The surface this nanobody covers on aspartate carbamoyltransferase from Pseudomonadota is made of a helix bearing both greasy and charged side chains, the target's N-terminal tail, a nearby loop and the end of a later helix. The structures and outcomes that follow all come from computation, and none has been checked at the bench.

Target sequence, possibly one domain of the enzyme: MSQTTHVFERTPDGGVQKVVLKDGADPAQLRLVRQHLQDIGDQFAKGDFSGPETIHGHDMPGLEALRQAKPGEMSVKYADLQNGAQLQFIASRPELIHALHSWIGAQLGDHGKDAVEGHSAHHHSMH

Starting nanobody: QVQLQESGGGLVQAGGSLRLSCAASGNIFGTAFMGWYRQAPGKEREFVAAILISGRTAYADSVKGRFTISRDNAKNTVYLQMNSLKPEDTAVYYCASDLGQYWGQGTQVTVSS

Numbering runs sequentially along each chain, without an antibody scheme. Every change is in the binder, and each mutant is built on the running best and compared with it.

At the start, the binder's CDR1 reaches target I55, D110 and H111, its CDR2 lies along the helix around target L32, and its CDR3 forms backbone hydrogen bonds with the tail. Framework residues cover the tail and the start of the helix.

The first mutant makes G30→R and A32→Y in CDR1. The glycine has no consistent contact, and the alanine grazes target H36. Predicted binding is reduced, so the starting design stays. The mutant has no reliable placement on the target, and either larger side chain could be responsible.

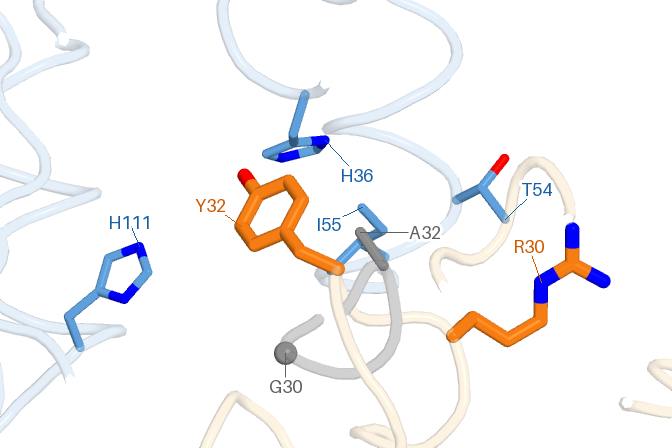
G30→R and A32→Y near target H36, T54, I55 and H111, with old side chains gray, new ones orange and target residues blue. Dashes in these pictures mark polar contacts in a single prediction; the description keeps to bonds found in a majority of the models.

Next come I28→Q in CDR1, where the isoleucine brushes target I55, and T57→F in CDR2, where the residue forms a backbone hydrogen bond with target R31. The pair is predicted to be very harmful and is dropped. No trustworthy complex emerges, so the cause stays open.

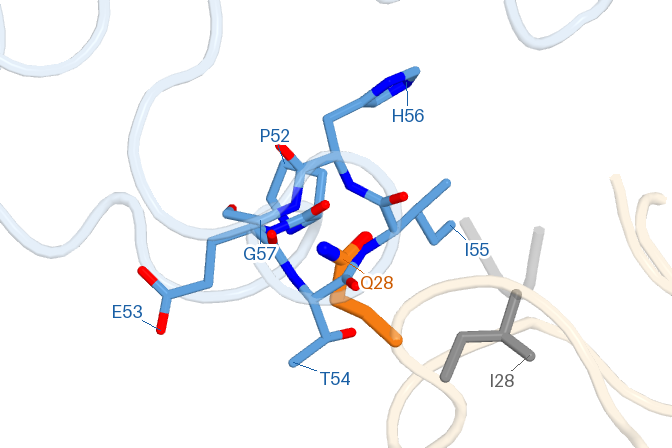
I28→Q overlaid on the earlier pose, near target P52 through G57.

G30→R returns, now with L99→F and Q101→D in CDR3. Binder L99 rests on target Q3 and T4, pairing backbones with Q3, while Q101 hydrogen-bonds to the backbone of target D110 and H111. This mutant is expected to be a stronger binder and becomes the running best.

Binder R30 lies against target I55 and forms a salt bridge with D110. F99 keeps the backbone pairing and reaches target L32, V33 and H36, plausibly filling a hydrophobic space that leucine leaves open. D101 hydrogen-bonds to target S2 but sits near the like charge of D114. The gain belongs to the three changes together, and comes although binder R56 loses a salt bridge with target D39.

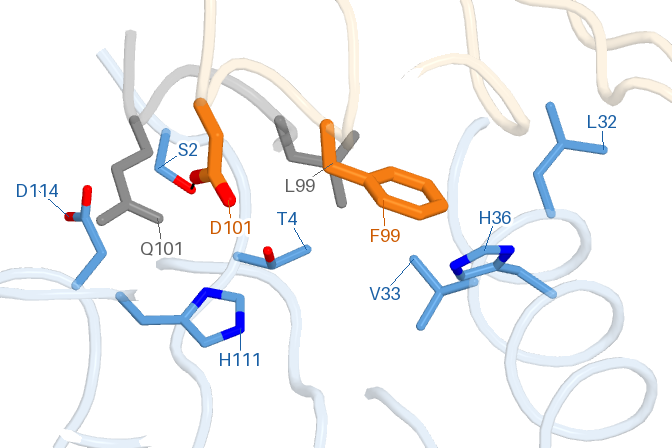
L99→F and Q101→D among target S2, T4, L32, V33, H36, H111 and D114.

A50→R and I51→L alter neighboring CDR2 residues that only skim target L32. The mutant is predicted to bind far more weakly and is discarded. Its position on the target is uncertain, though a long, charged arginine may fit poorly beside that leucine.

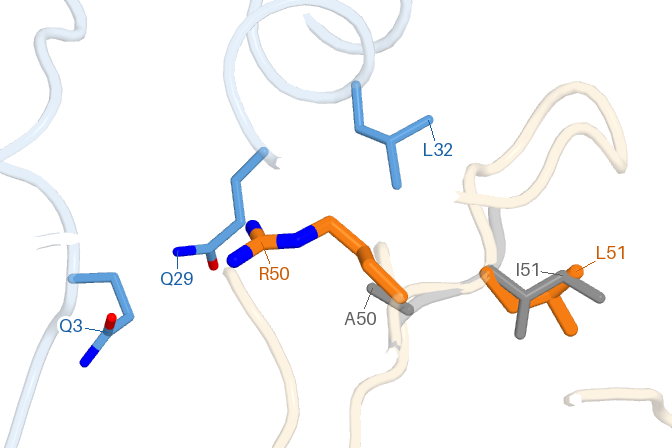
A50→R and I51→L overlaid on the earlier pose, near target Q3, Q29 and L32.

R30→K shortens the cation that meets target I55 and D110, and G100→P replaces a CDR3 glycine whose backbone pairs with target S2. Predicted binding is reduced, and neither is kept. The binder shifts, with K30 lying on target T54 and the salt bridge to D110 gone. The backbone bond to S2 also disappears, consistent with proline having no amide hydrogen to donate. Either loss could matter.

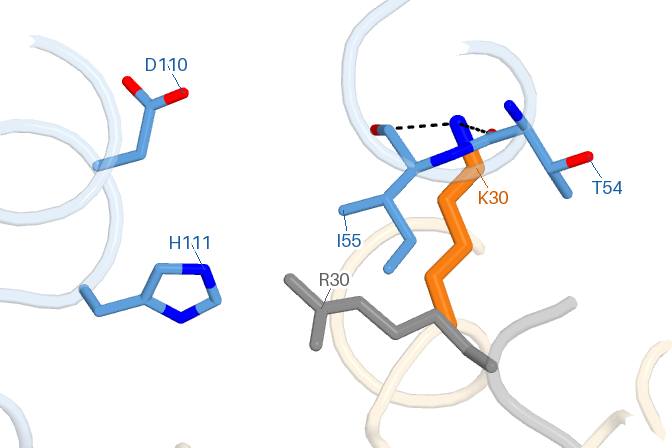
R30→K near target T54, I55, D110 and H111.

I51→L, at the edge of target L32, is now paired with D98→M in CDR3, where the aspartate has no lasting contact in the running best. The combination is predicted to be severely damaging and is set aside, with no dependable pose to inspect. Both mutants carrying L51 fare badly, which makes it suspect without isolating it.

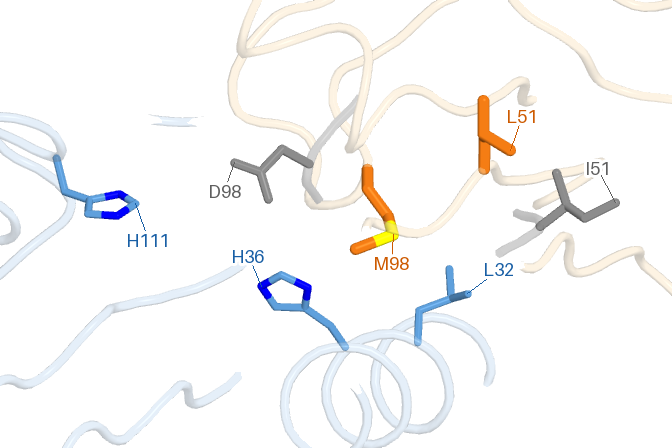
D98→M and I51→L near target L32, H36 and H111.

F33→W enlarges the CDR1 ring resting on target L32, while G100→T adds a side chain where the backbone meets target S2. A much weaker binder is expected, so the running best stands. The complex cannot be modelled with confidence, and crowding at either site is only a possibility.

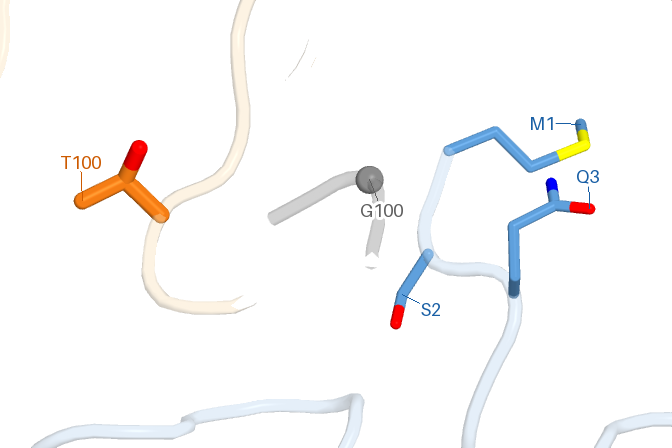
G100→T overlaid on the earlier pose, beside target M1, S2 and Q3.

The next mutant places isoleucine at two sites, F29→I and T57→I. Binder F29 lies across target G51, T54 and I55, and T57 has its backbone bond to target R31. It is predicted to bind more weakly and is not adopted. The binder moves and neither isoleucine holds a contact. Binder N27 and R30 also leave target I55, suggesting that CDR1 loses its footing without finding another.

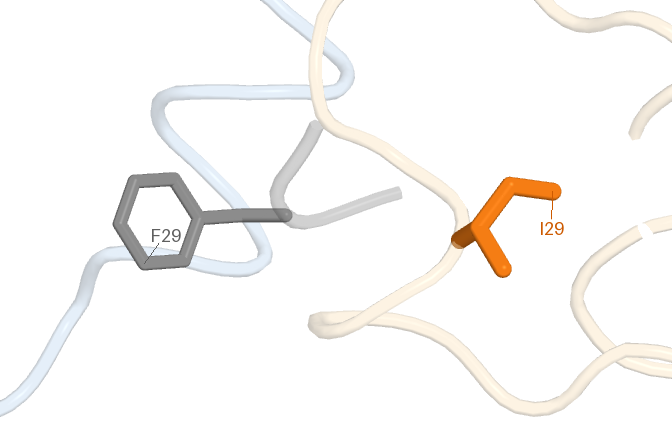
F29→I with the old binder overlaid on the new pose, and no target residue close enough to draw.

L52→M changes a CDR2 leucine nestled against target L32, Q35 and H36, and Y59→L changes a tyrosine just reaching target A28. Predicted binding is sharply reduced, and both are dropped. No credible pose results. Flexible methionine may fit the helix less snugly than leucine, but the loss of tyrosine could matter too.

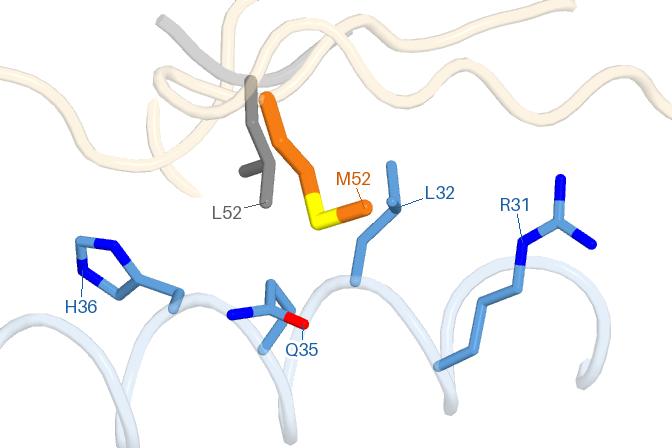
L52→M overlaid on the earlier pose, against target R31, L32, Q35 and H36.

F29→S removes the ring from target G51, T54 and I55, while I53→H replaces a CDR2 residue with no regular partner. Together they are predicted to be advantageous, and this mutant becomes the running best.

Binder S29 only brushes the target loop, but H53 settles on target P52 and E53 and hydrogen-bonds to the glutamate. Binder R30 moves from target I55 to H56, and A32 now meets target P52. The ring at binder position 29 is dispensable in this setting, perhaps because a small side chain lets CDR1 settle differently, though the histidine may contribute as well.

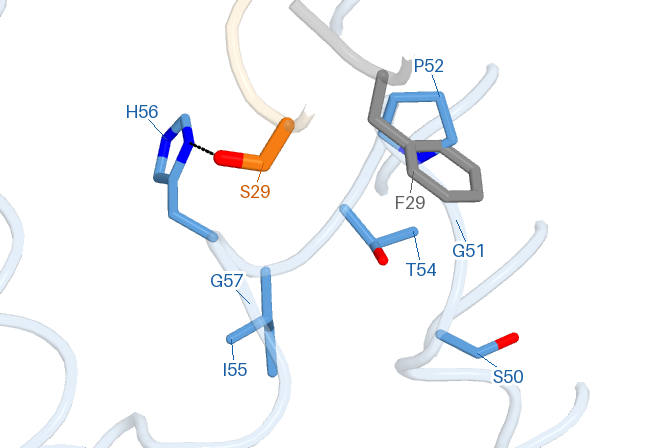
F29→S beside target G51, P52, T54, I55, H56 and G57.

In CDR2, S54→N alters a hydrogen-bond partner of target D39, and A58→M lengthens a residue lying on target R31 and L32. The mutant is expected to be a far weaker binder and is rejected. N54 still bonds to target D39 and M58 extends to Q35, but the pose shifts. Binder L52 leaves target H36, and framework Y37 and F47 leave target Q3 and D26. The extra bulk may push the binder off its seat.

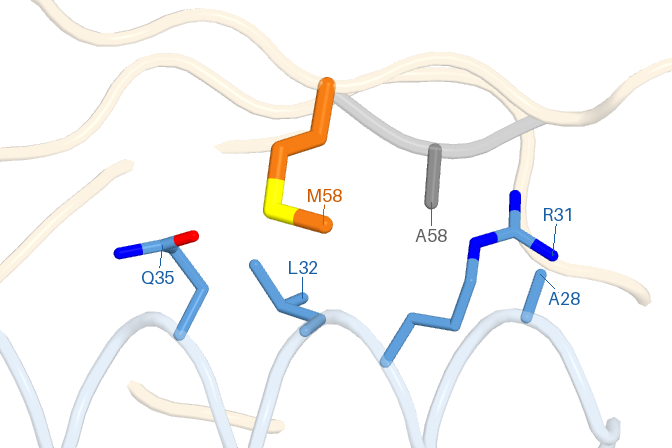
A58→M against target A28, R31, L32 and Q35.

A32→Y, H53→R and A58→G come together. Binder A32 and H53 both touch target P52 and E53, with H53 supplying a hydrogen bond, and A58 covers target R31 and L32. The set is predicted to be harmful and goes no further. Y32 finds target H36 and hydrogen-bonds to D39, but R53 has no stable partner and G58 hardly reaches target L32. The tyrosine's new contacts apparently do not repay the packing lost at these sites.

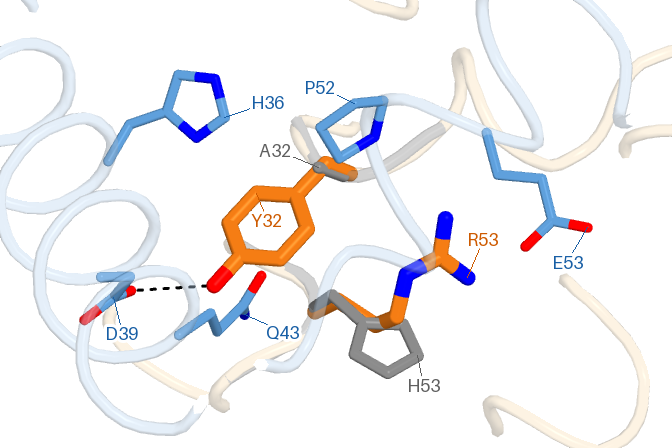
A32→Y and H53→R near target H36, D39, Q43, P52 and E53.

H53→R, again at the site touching target P52 and E53, is combined with R56→T, where the CDR2 arginine leans on target Q35. Predicted binding is improved, and both changes enter the running best. R53 only grazes target P52, so the histidine's hydrogen bond is not essential. T56 touches target L32 as well as Q35. A compact side chain with a methyl group probably suits this part of the helix, although the effect of T56 is not isolated.

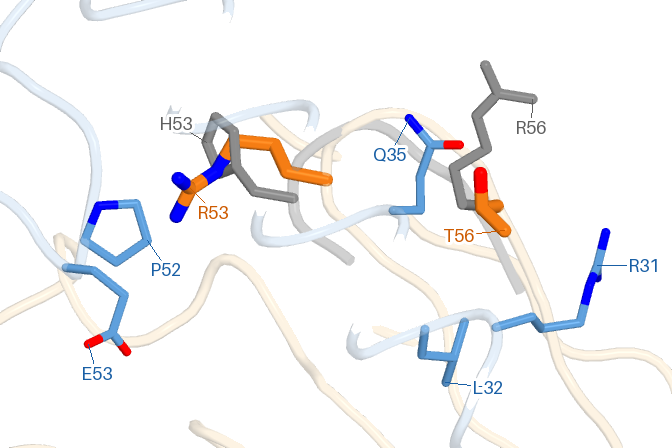
R56→T and H53→R near target R31, L32, Q35, P52 and E53.

L52→F puts a ring where leucine meets target L32, Q35 and H36, and R53→H restores histidine where arginine skims target P52. This mutant is predicted to bind much more weakly and is abandoned, with no convincing pose. Since H53 sits comfortably in an earlier running best, the phenylalanine is the likelier cause.

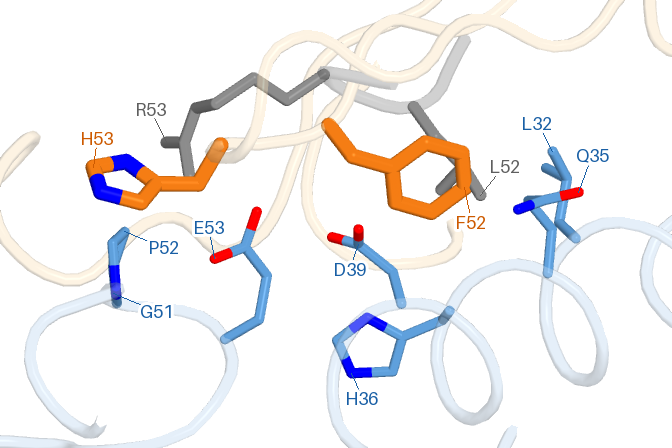
L52→F and R53→H near target L32, Q35, H36, D39, P52 and E53.

The same L52→F is paired with T56→N, both at residues touching target L32 and Q35. These changes are predicted to be highly damaging, and the running best holds. Again the binder cannot be placed reliably. Every replacement of L52 fares badly, suggesting a close fit for leucine, though each comes with a second change.

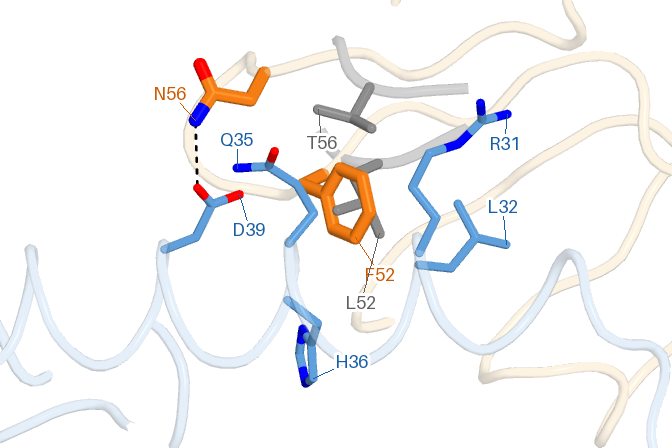
L52→F and T56→N along target R31, L32, Q35, H36 and D39.

Another mutant combines S54→Y, T57→R and D101→H. The old residues hydrogen-bond to target D39, R31 and S2 respectively, and D101 also lies near target D114. Predicted binding is essentially unchanged, and the running best is retained. Y54 rests on target D39 without the hydrogen bond, and R57 keeps the backbone bond. H101 touches target H111 and hydrogen-bonds to D114, removing the pairing of like charges. That relief may be offset by losses, including the contact of binder T56 with target L32.

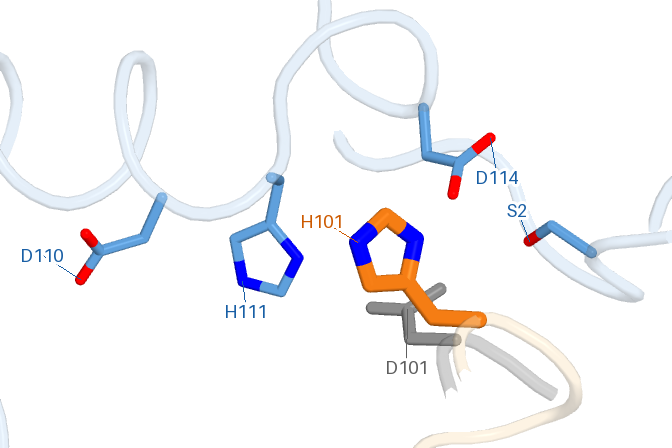
D101→H near target S2, D110, H111 and D114.

A32→P changes the alanine on target P52, and G100→D changes a glycine now only lightly touching target M1 and S2. Predicted binding is greatly reduced, so neither is carried forward. P32 meets target H36, I40 and G51, and D100 hydrogen-bonds to the backbone of target Q3. However, the binder shifts, taking its F33 and T56 off target L32 and its S54 off target D39. The new contacts seem to come at the expense of the hold on the helix.

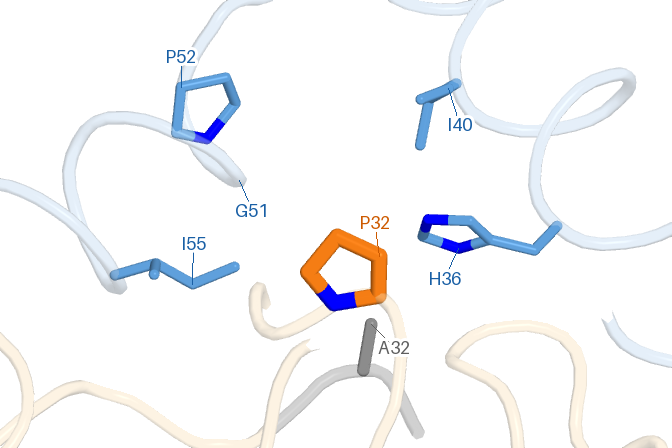
A32→P near target H36, I40, G51, P52 and I55.

A32→S adds a hydroxyl beside target P52, and F99→T replaces the ring touching target T4, L32, V33 and H36. The mutant is expected to be a much weaker binder and is left behind. S32 only skims target H36, while T99 keeps the backbone pairing with target Q3 but no longer reaches the helix. Binder F33 picks up target V33 and H36, apparently too little to replace the missing ring.

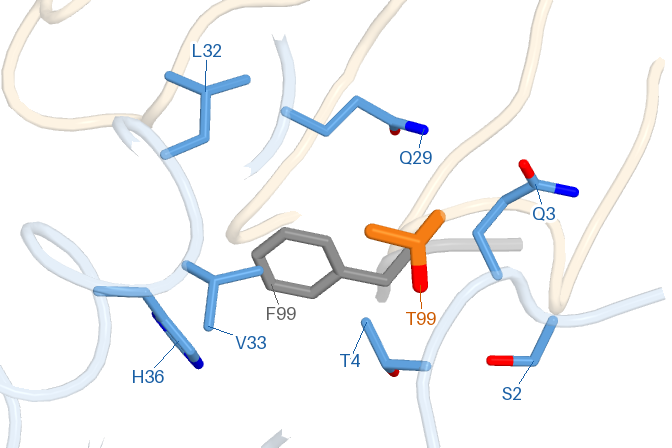
F99→T among target Q3, T4, L32, V33 and H36.

A50→L enlarges the alanine at the edge of target L32, and F99→Y adds a hydroxyl to the ring lodged between the target's tail and helix. The pair is predicted to be very harmful and is not kept. No reliable complex is obtained. A hydroxyl in a greasy space or crowding near target L32 could each explain it.

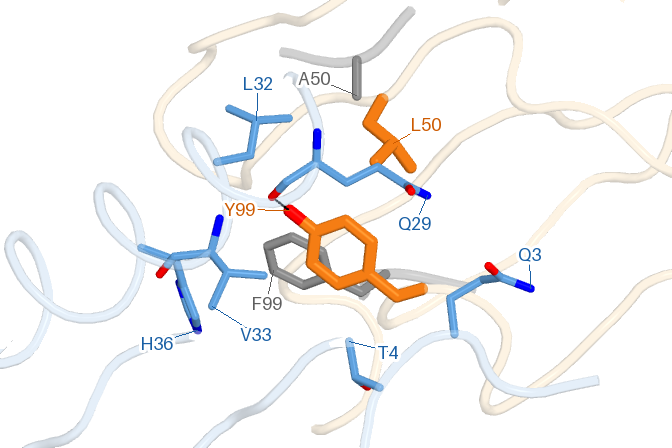
F99→Y and A50→L near target Q3, T4, Q29, L32, V33 and H36.

The best design overall carries F29→S, G30→R, I53→R, R56→T, L99→F and Q101→D. It is predicted to bind far more tightly than the starting nanobody, and its interface is modelled with confidence.

Final nanobody: QVQLQESGGGLVQAGGSLRLSCAASGNISRTAFMGWYRQAPGKEREFVAAILRSGTTAYADSVKGRFTISRDNAKNTVYLQMNSLKPEDTAVYYCASDFGDYWGQGTQVTVSS

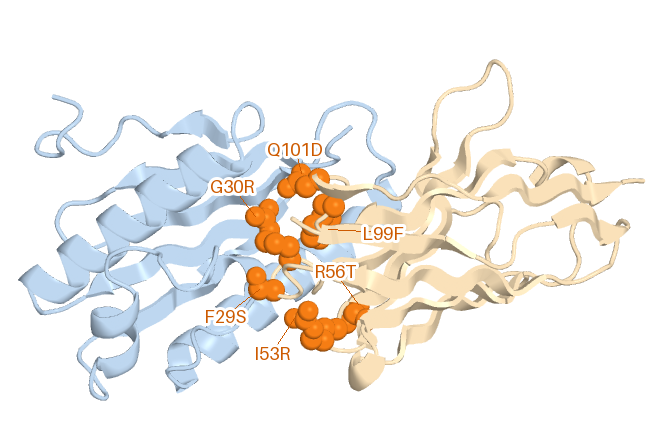
The whole final complex, with the target pale blue, the binder pale orange and the side chains that differ from the start as orange spheres.

The predictions favor a binder that closely covers the helix around target L32 while holding the tail. Phenylalanine at binder position 99 links the two, with its ring on target L32, V33 and H36 and its backbone paired with Q3. Binder F33, L52, a compact T56 and a small A58 complete the cover of target L32, while framework Y37, F47 and W103 hold the start of the helix and the tail. At the rim, the favored design offers R30 to target D110, a small S29 to the backbone of target I55, and S54 to target D39. Binder positions 53, 54, 57 and 101 appear to allow more than one kind of side chain.

The predictions discourage enlarging binder A32, A50, A58 or G100, replacing I51 or L52, and making F99 smaller or more polar, although all of this rests on combined changes. They also give little reward to new contacts gained by dislodging the binder from the helix.